The binder covers a stretch of ribosome-binding factor A from Peptoniphilaceae where a charged loop, with a proline at its centre, lies beside a helix bearing serines, a phenylalanine and more charged side chains.

Target sequence: MNSKRTQQISEEVRRAISDVIQNKLKDPRVPDIVSVSRVDVTNDLSFAKVYISFFTNEVEEAMQGINSSKGFIKKELSRMIKLRAMPELIFIHDDSIERGLEMNRLINEVNHGNRRDS

Starting antibody Fv: VH: QVQLQQSGPRLVRPSQTLSLTCAISGDSVSSTSVVWSWIRQSPSRGLEWLGRTSLGTRWRDDYAVSVKSRITVNPDTSRNQFTLQLNSVTPEDTALYYCARGHKFGPDAGLQFQYWGQGTLVTVSS VL: QSALTQPASVSGSPGQSITISCTGTSSDDDELNTISWYQQHPDKAPKVLLYEVSKRASGVSSRFSGSKSGNTASLTISGLQAEDQADYHCSSFNQEELWVFGGGTKLTVL

A model of the two together, with the target as the first chain:
Amino acid sequence: MNSKRTQQISEEVRRAISDVIQNKLKDPRVPDIVSVSRVDVTNDLSFAKVYISFFTNEVEEAMQGINSSKGFIKKELSRMIKLRAMPELIFIHDDSIERGLEMNRLINEVNHGNRRDS
Amino acid sequence: QVQLQQSGPRLVRPSQTLSLTCAISGDSVSSTSVVWSWIRQSPSRGLEWLGRTSLGTRWRDDYAVSVKSRITVNPDTSRNQFTLQLNSVTPEDTALYYCARGHKFGPDAGLQFQYWGQGTLVTVSS
Amino acid sequence: QSALTQPASVSGSPGQSITISCTGTSSDDDELNTISWYQQHPDKAPKVLLYEVSKRASGVSSRFSGSKSGNTASLTISGLQAEDQADYHCSSFNQEELWVFGGGTKLTVL
């Protein structure tokens, strides 16, 4: 499978997983606001890495809820997308938002510490 | 300390609506970190989860498939309680009914039925 | 459809260890990661012992432990005491049925 087709599948899977997580998961550990930032599917459809952001401090619990829902997510994907094979889903916490917020906080501390108050 | 105190009628006639109340102390029904559930127990069915309500960005309700067409679980923020309403009851709805609280978030996430009410035995009979 | 199967009864003598099983019918291991265990004495509400297979609820004796293997979760009670005589229920969560309970196990302390 060529890389253009793999990118198309990755985006289709990303949209479908986003819909399932946002609208169909009922596990109370999964927060109401969840972002699926990226999906990387291998060319042979063996694996799909699913990067997920949560706007919560309770990331471990949220990830446990997502991982406990893997079977259901795969079942819903099979109804939404026609693939030759269902890839194994690997859920990865995407902390890029948290890292960006921490970097902005550090930048603000340096700027306030360097500001000259008259 | 969290306590759940149940109230409601103990005898309901077939085809009528069963209504139970669970009053909460030591917590708020509007807490966004918890789930409020109703569970019943009978000799023929054992423990059976019936439904829940929980506040996230909005109130969300989920119900067991077996009762979904007849059940409503409602929060009452002014009285700090939540209620069970089960319509069109039959003798098969005779059971000991419990309310329960679980956790969505925090170190106790995954504790789905940590606090239980005292139970209310409801008989559905002519 | 997932159902949780427990033995109807188990028995043991004081000081022994006993194990109560909870077997799912689903081939999906993820459901069993949500297993909780409840103890219920006569005329009382259930009390949570364990959640997420092996995590002990606050105030629960270390004599209670949990595990899973394949499609079966297990509750083990070590150093059996008379007050452990009760009904024991497992529960799990899945997205289709939501919360499901096993049929319960009556533990008799001899």
């Amino acid at each position: 499978m060529n890389s253009k087709r793999t990118q198309q599948i990755s985006e289709e899977v990303r949209r479908a997983i986003s819909d399932v997580i946002q609208n169909k998961l009922k596990d109370p550990r999964v927060p109401d606001i969840v972002s699926v930032s990226r999906v990387d599917v291998t060319n042979d459809l063996s694996f799909a890495k699913v990067y997920i952001s949560f706007f919560t401090n309770e990331v471990e619990e949220a990830m446990q809820g997502i991982n406990s829902s893997k079977g259901f997510i795969k079942k819903e994907l099979s109804r939404m997308i026609k693939l030759r094979a269902m890839p194994e889903l690997i859920f990865i916490h995407d902390d890029s938002i948290e890292r960006g917020l921490e970097m902005n906080r550090l930048i603000n501390e340096v700027n306030h510490g360097n500001r000259r108050d008259s | 300390q969290v306590q759940l105190q149940q109230s409601g009628p103990r005898l309901v006639r077939p085809s009528q609506t069963l209504s139970l109340t669970c009053a909460i102390s030591g917590d708020s029904v509007s807490s966004t970190s918890v789930v409020w559930s109703w569970i019943r127990q009978s000799p023929s069915r054992g423990l059976e989860w019936l439904g829940r309500t929980s506040l996230g960005t909005r109130w969300r309700d989920d119900y067991a498939v077996s009762v979904k067409s007849r059940i409503t679980v409602n929060p009452d923020t002014s009285r700090n309680q939540f209620t069970l309403q089960l319509n069109s009851v039959t003798p098969e709805d005779t059971a000991l009914y419990y309310c329960a609280r679980g956790h969505k978030f925090g170190p106790d996430a995954g504790l789905q039925f940590q606090y239980w009410g005292q139970g209310t035995l409801v008989t559905v009979s002519s | 459809q997932s159902a949780l199967t427990q033995p109807a009864s188990v028995s043991g003598s004081p000081g022994q260890s006993i194990t109560i099983s909870c077997t799912g019918t689903s081939s999906d291991d993820d459901e069993l990661n949500t297993i909780s265990w409840y103890q219920q004495h006569p005329d009382k509400a259930p009390k949570v012992l364990l959640y997420e297979v092996s995590k002990r609820a606050s105030g629960v004796s270390s004599r209670f432990s949990g595990s899973k293997s394949g499609n079966t979760a297990s509750l083990t009670i070590s150093g059996l005491q008379a007050e452990d005589q009760a009904d024991y229920h497992c529960s799990s969560f899945n997205q289709e049925e939501l919360w499901v309970f096993g049929g319960g196990t009556k533990l008799t302390v001899l």

Numbering runs sequentially along each chain; binder residues are marked VH or VL, and unmarked residues belong to the target. All structures and shifts in binding are computed, and none has been checked by experiment. Each step modifies the current lead, initially the starting Fv.

Step 1 is VH Gly110Glu + VL Thr34Ser + VL Gln95Trp, and predicted binding is severely impaired. In the lead, the first two positions only graze the target, whereas VL Gln95 in CDR-L3 lies against Leu25, Lys26 and Phe72 and hydrogen-bonds to Ser69 and the Lys26 backbone. Tryptophan may be too bulky for this junction of loop and helix, but the variant cannot be placed reliably and no change is isolated.

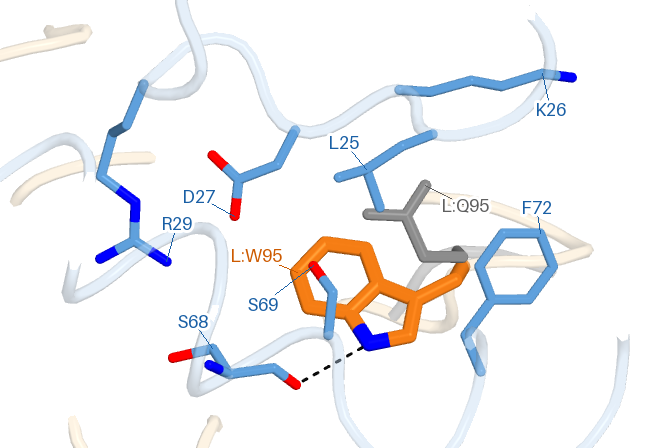
VL Gln95Trp near Leu25, Lys26, Ser69 and Phe72, with the old side chain gray, the new one orange and target residues blue. Here and below, any dashes link polar atoms that lie close in one sampled model; the discussion ignores those that don't recur across predictions.

Step 2, VH Val35Tyr + VH Lys104Glu + VL Gln95Tyr, is a large predicted setback. VH Val35 in CDR-H1 and VH Lys104 in CDR-H3 both rest on Pro28 in the lead. Two new aromatic rings could crowd the target loop, although no trustworthy complex emerges to show it.

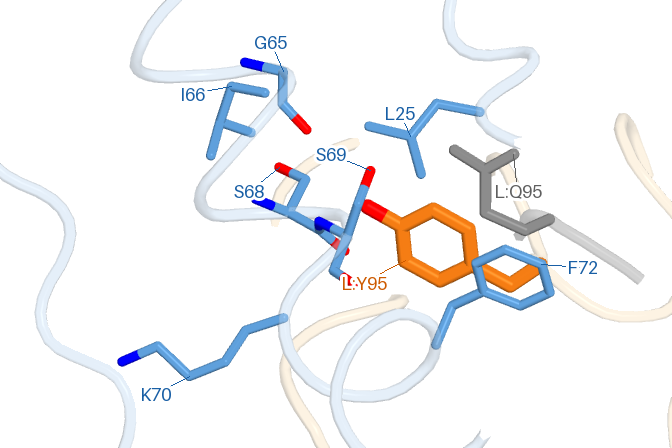
VL Gln95Tyr, overlaid on the lead's pose, near Leu25, Ser69 and Phe72.

With VH Gly106Glu + VL Lys55Ser + VL Leu98Ser in step 3, the Fv is expected to grip far worse. VH Gly106 sits near Glu58 and Glu61, which might repel a new carboxylate. VL Lys55 merely brushes Gln64, while VL Leu98 gives Lys26 a nonpolar surface that serine would largely remove. The variant's placement is uncertain, so the cause stays open.

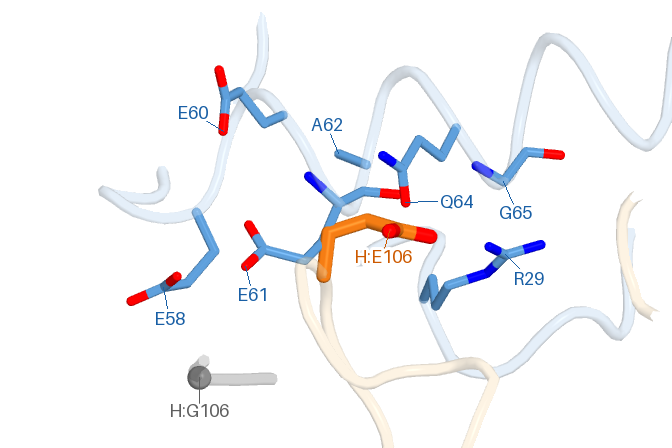
VH Gly106Glu, overlaid on the lead's pose, near Arg29, Glu58 and Glu61.

Step 4 makes VH Gly106His + VL Asp28Met + VL Gln95Leu, and modelled binding is greatly weakened. The first two positions are peripheral, with VL Asp28 just reaching Gly71. Leucine at VL 95 cannot form side-chain hydrogen bonds, a plausible cost, but the changes come together and yield no dependable structure.

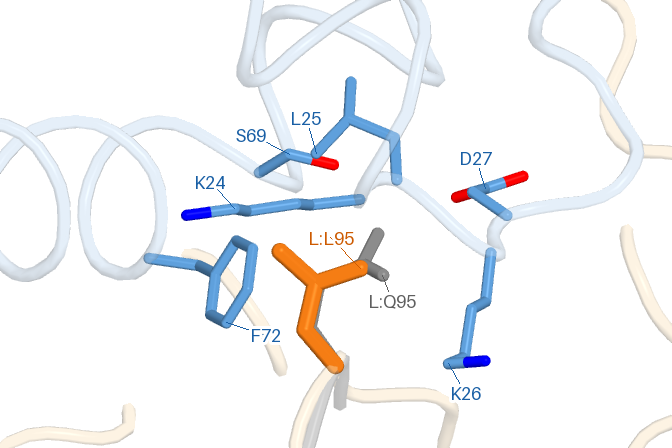
VL Gln95Leu, overlaid on the lead's pose, near Leu25, Lys26, Ser69 and Phe72.

Step 5, VL Gln95Asn alone, falls far behind the current lead in predicted binding. Asparagine keeps the amide but is one methylene shorter, and the binding mode is no longer well defined. The likely lesson is that this position needs enough reach to link the Lys26 backbone with Ser69; polarity alone seems insufficient.

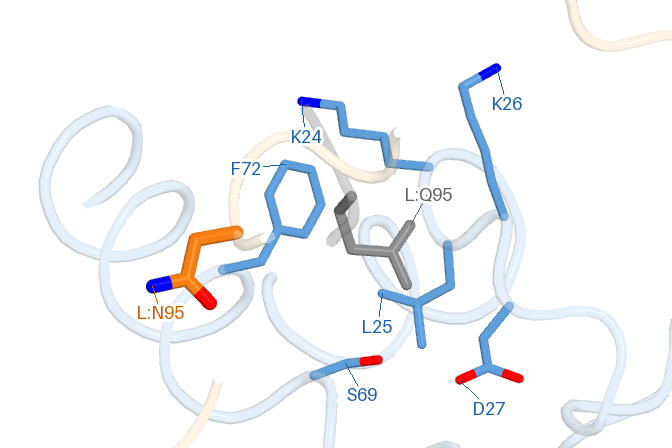
VL Gln95Asn, overlaid on the lead's pose, near Lys26, Ser69 and Phe72.

With VL Phe93His in step 6, the computed grip is much poorer. This CDR-L3 phenylalanine presses against Lys26 and Asp27, and the histidine variant has no convincing bound arrangement. Although both target residues are charged, the site appears to prefer a nonpolar ring to a smaller, polar one.

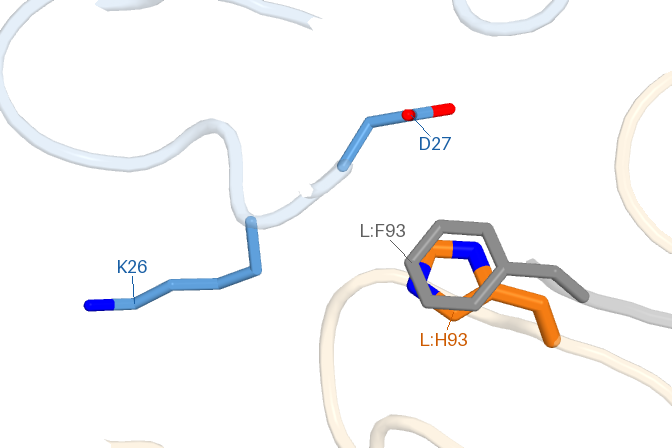
VL Phe93His beside Lys26 and Asp27.

Step 7 is VH Gln112Ala, and predicted binding is greatly improved. The CDR-H3 glutamine only skims Pro28, and alanine makes no lasting contact. The differences appear elsewhere: VH Leu111 settles onto Pro28 and Arg29, VH Thr57 reaches Ile33, and VH Ala109 leaves Glu61. Trimming the side chain may let CDR-H3 seat better against the target loop. This variant becomes the current lead.

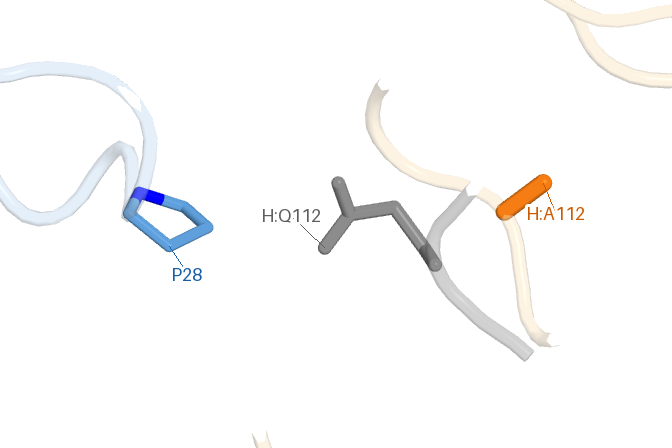
VH Gln112Ala near Pro28.

Step 8, VH Arg60Ile + VH Lys104Glu + VL Glu52Leu, is a major loss in modelled binding. Two salt bridges disappear, VH Arg60 to Asp32 and VL Glu52 to Arg29, and the hydrophobic replacements hardly reach those partners. VH Arg52 also loses its hydrogen bond to the Lys26 backbone, while VH Glu104 still meets Pro28. The missing polar links probably matter, though their shares cannot be separated.

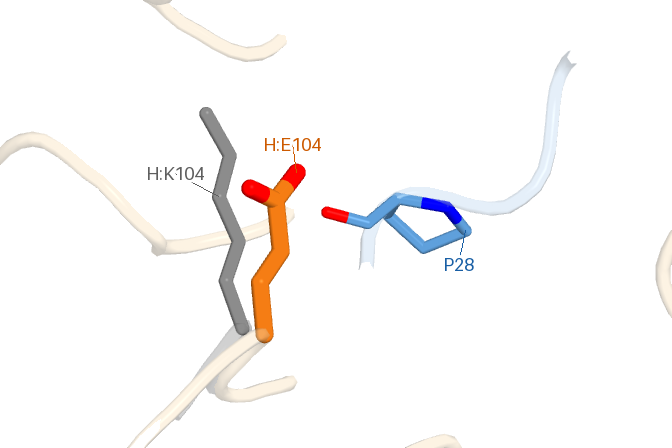
VH Lys104Glu beside Pro28.

With VH Arg60Lys in step 9, the Fv is predicted to hold the target about as well as before. Lysine preserves the salt bridge from CDR-H2 to Asp32, suggesting that positive charge counts for more here than arginine's shape. The lead keeps arginine.

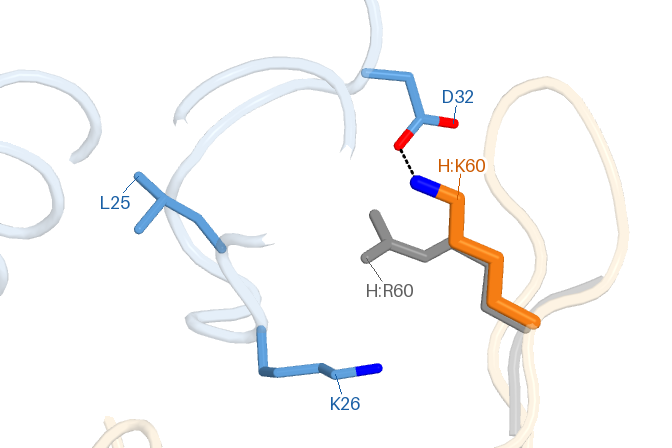
VH Arg60Lys with Leu25, Lys26 and Asp32.

Step 10 is VH Leu111Thr, and computed binding is sharply impaired. In the lead, this CDR-H3 leucine spans Asp27, Pro28 and Arg29; threonine retains only Pro28. The shorter, more polar side chain apparently covers too little of the loop, consistent with the interpretation of step 7.

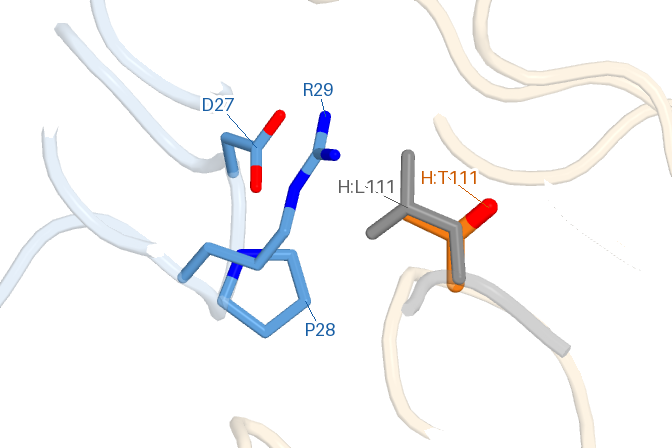
VH Leu111Thr beside Asp27, Pro28 and Arg29.

Step 11, VH Arg58Lys + VL Thr34Ile + VL Phe93Ser, puts predicted binding far below the current lead's. VH Arg58 and VL Thr34 make only glancing contacts, whereas VL Phe93 now covers Lys26, Asp27 and Pro28. Losing that ring is the natural suspect given step 6, but three changes and an unresolved complex cannot establish it.

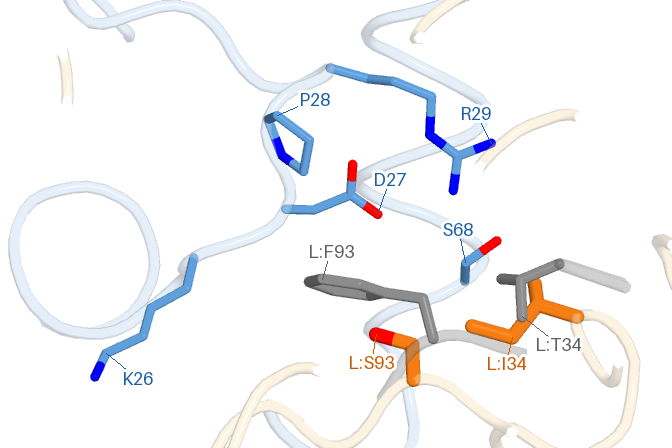
VL Phe93Ser and VL Thr34Ile with Lys26, Asp27, Pro28, Arg29 and Ser68.

With VH Ser54Tyr + VH Gly102Ile + VL Gln95His in step 12, the Fv is expected to grip better. VH Tyr54 in CDR-H2 lies against Pro28, where serine had no stable contact; aromatic rings often pair well with proline. VL His95 keeps both hydrogen bonds and fits against Leu25, Ser69 and Phe72, so its ring seems to supply the necessary reach and polarity. VH 102 has no persistent contact before or after.

Meanwhile, VH Leu111 slips off Arg29, VL Phe93 and VL Trp99 lose Pro28, and VL Glu96 approaches the like-charged Glu76. No single change can claim the net gain, and all three pass into the new lead.

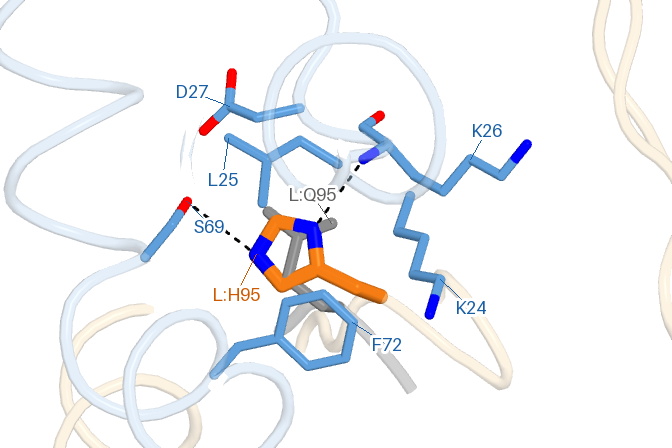
VL Gln95His among Leu25, Lys26, Ser69 and Phe72.

Step 13 makes VH Tyr54Arg + VH Thr57Leu + VL Leu98Phe, and modelled binding is essentially unchanged. VH Arg54 still meets Pro28, and VL Phe98 still meets Lys26. VH Leu57 gives up threonine's side-chain hydrogen bond to Asp32 but keeps the backbone one and the contacts with Asp32 and Ile33, while VL His95 adds Asp27. These sites may be tolerant, or the effects may cancel. The changes are not kept.

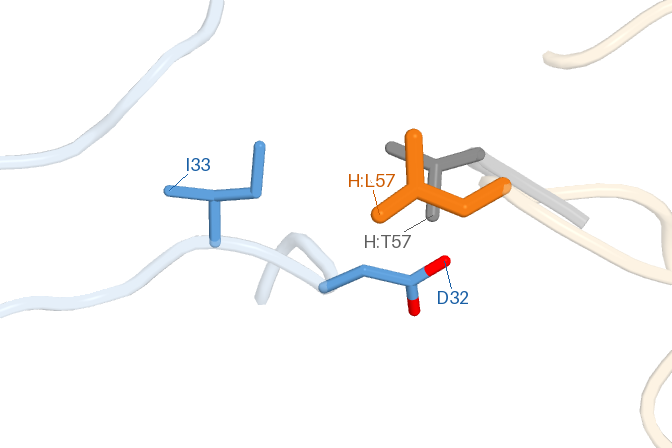
VH Thr57Leu beside Asp32 and Ile33.

Step 14 repeats VH Arg60Lys on the newer lead and is predicted to be neither a gain nor a loss. Lysine loses arginine's close packing against Asp32 but maintains the salt bridge, again pointing to charge. Arginine stays.

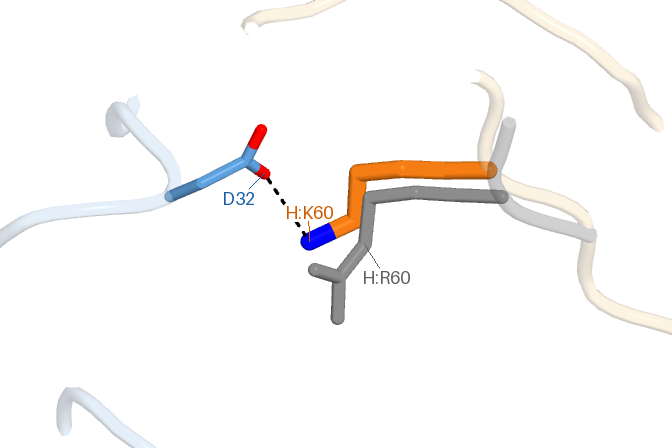
VH Arg60Lys beside Asp32.

The best design overall comes from step 12 and carries VH Ser54Tyr + VH Gly102Ile + VH Gln112Ala + VL Gln95His. It is predicted to bind far better than the start, with moderate confidence in the modelled interface.

Final Fv: VH: QVQLQQSGPRLVRPSQTLSLTCAISGDSVSSTSVVWSWIRQSPSRGLEWLGRTYLGTRWRDDYAVSVKSRITVNPDTSRNQFTLQLNSVTPEDTALYYCARIHKFGPDAGLAFQYWGQGTLVTVSS VL: QSALTQPASVSGSPGQSITISCTGTSSDDDELNTISWYQQHPDKAPKVLLYEVSKRASGVSSRFSGSKSGNTASLTISGLQAEDQADYHCSSFNHEELWVFGGGTKLTVL

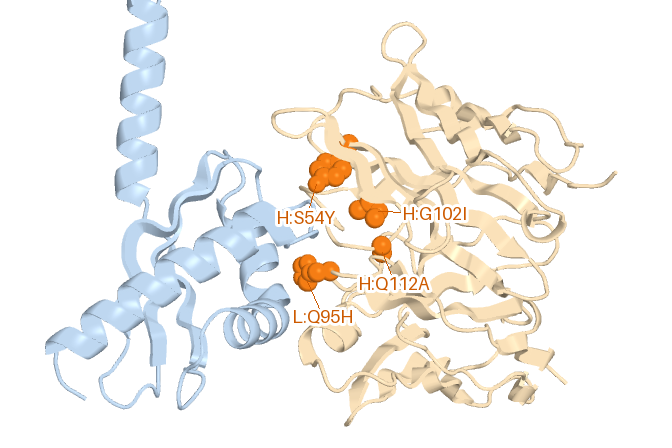
The whole final complex, with the target pale blue, the binder pale orange and side chains that differ from the start as orange spheres.

The predictions favor a binder that covers the Lys26 to Arg29 loop with nonpolar side chains, especially phenylalanine at VL 93 and leucine at VH 111, with a small alanine next door at VH 112. VL 95 should bridge the Lys26 backbone and Ser69, as glutamine and histidine do. At VH 54, either tyrosine or arginine can reach Pro28, although neither is tested alone.

Around this core, the favored designs pair charges: arginine or lysine at VH 60 with Asp32, VL Glu52 with Arg29, VH Asp62 with Lys26 and VL Glu96 with Lys75, the last two pairs never being varied. The predictions argue against smaller, polar residues at VL 93 or VH 111 and against asparagine at VL 95. Less directly, from combined changes, they disfavor leucine, tyrosine or tryptophan at VL 95 and hydrophobic replacements for the salt bridges to Asp32 and Arg29.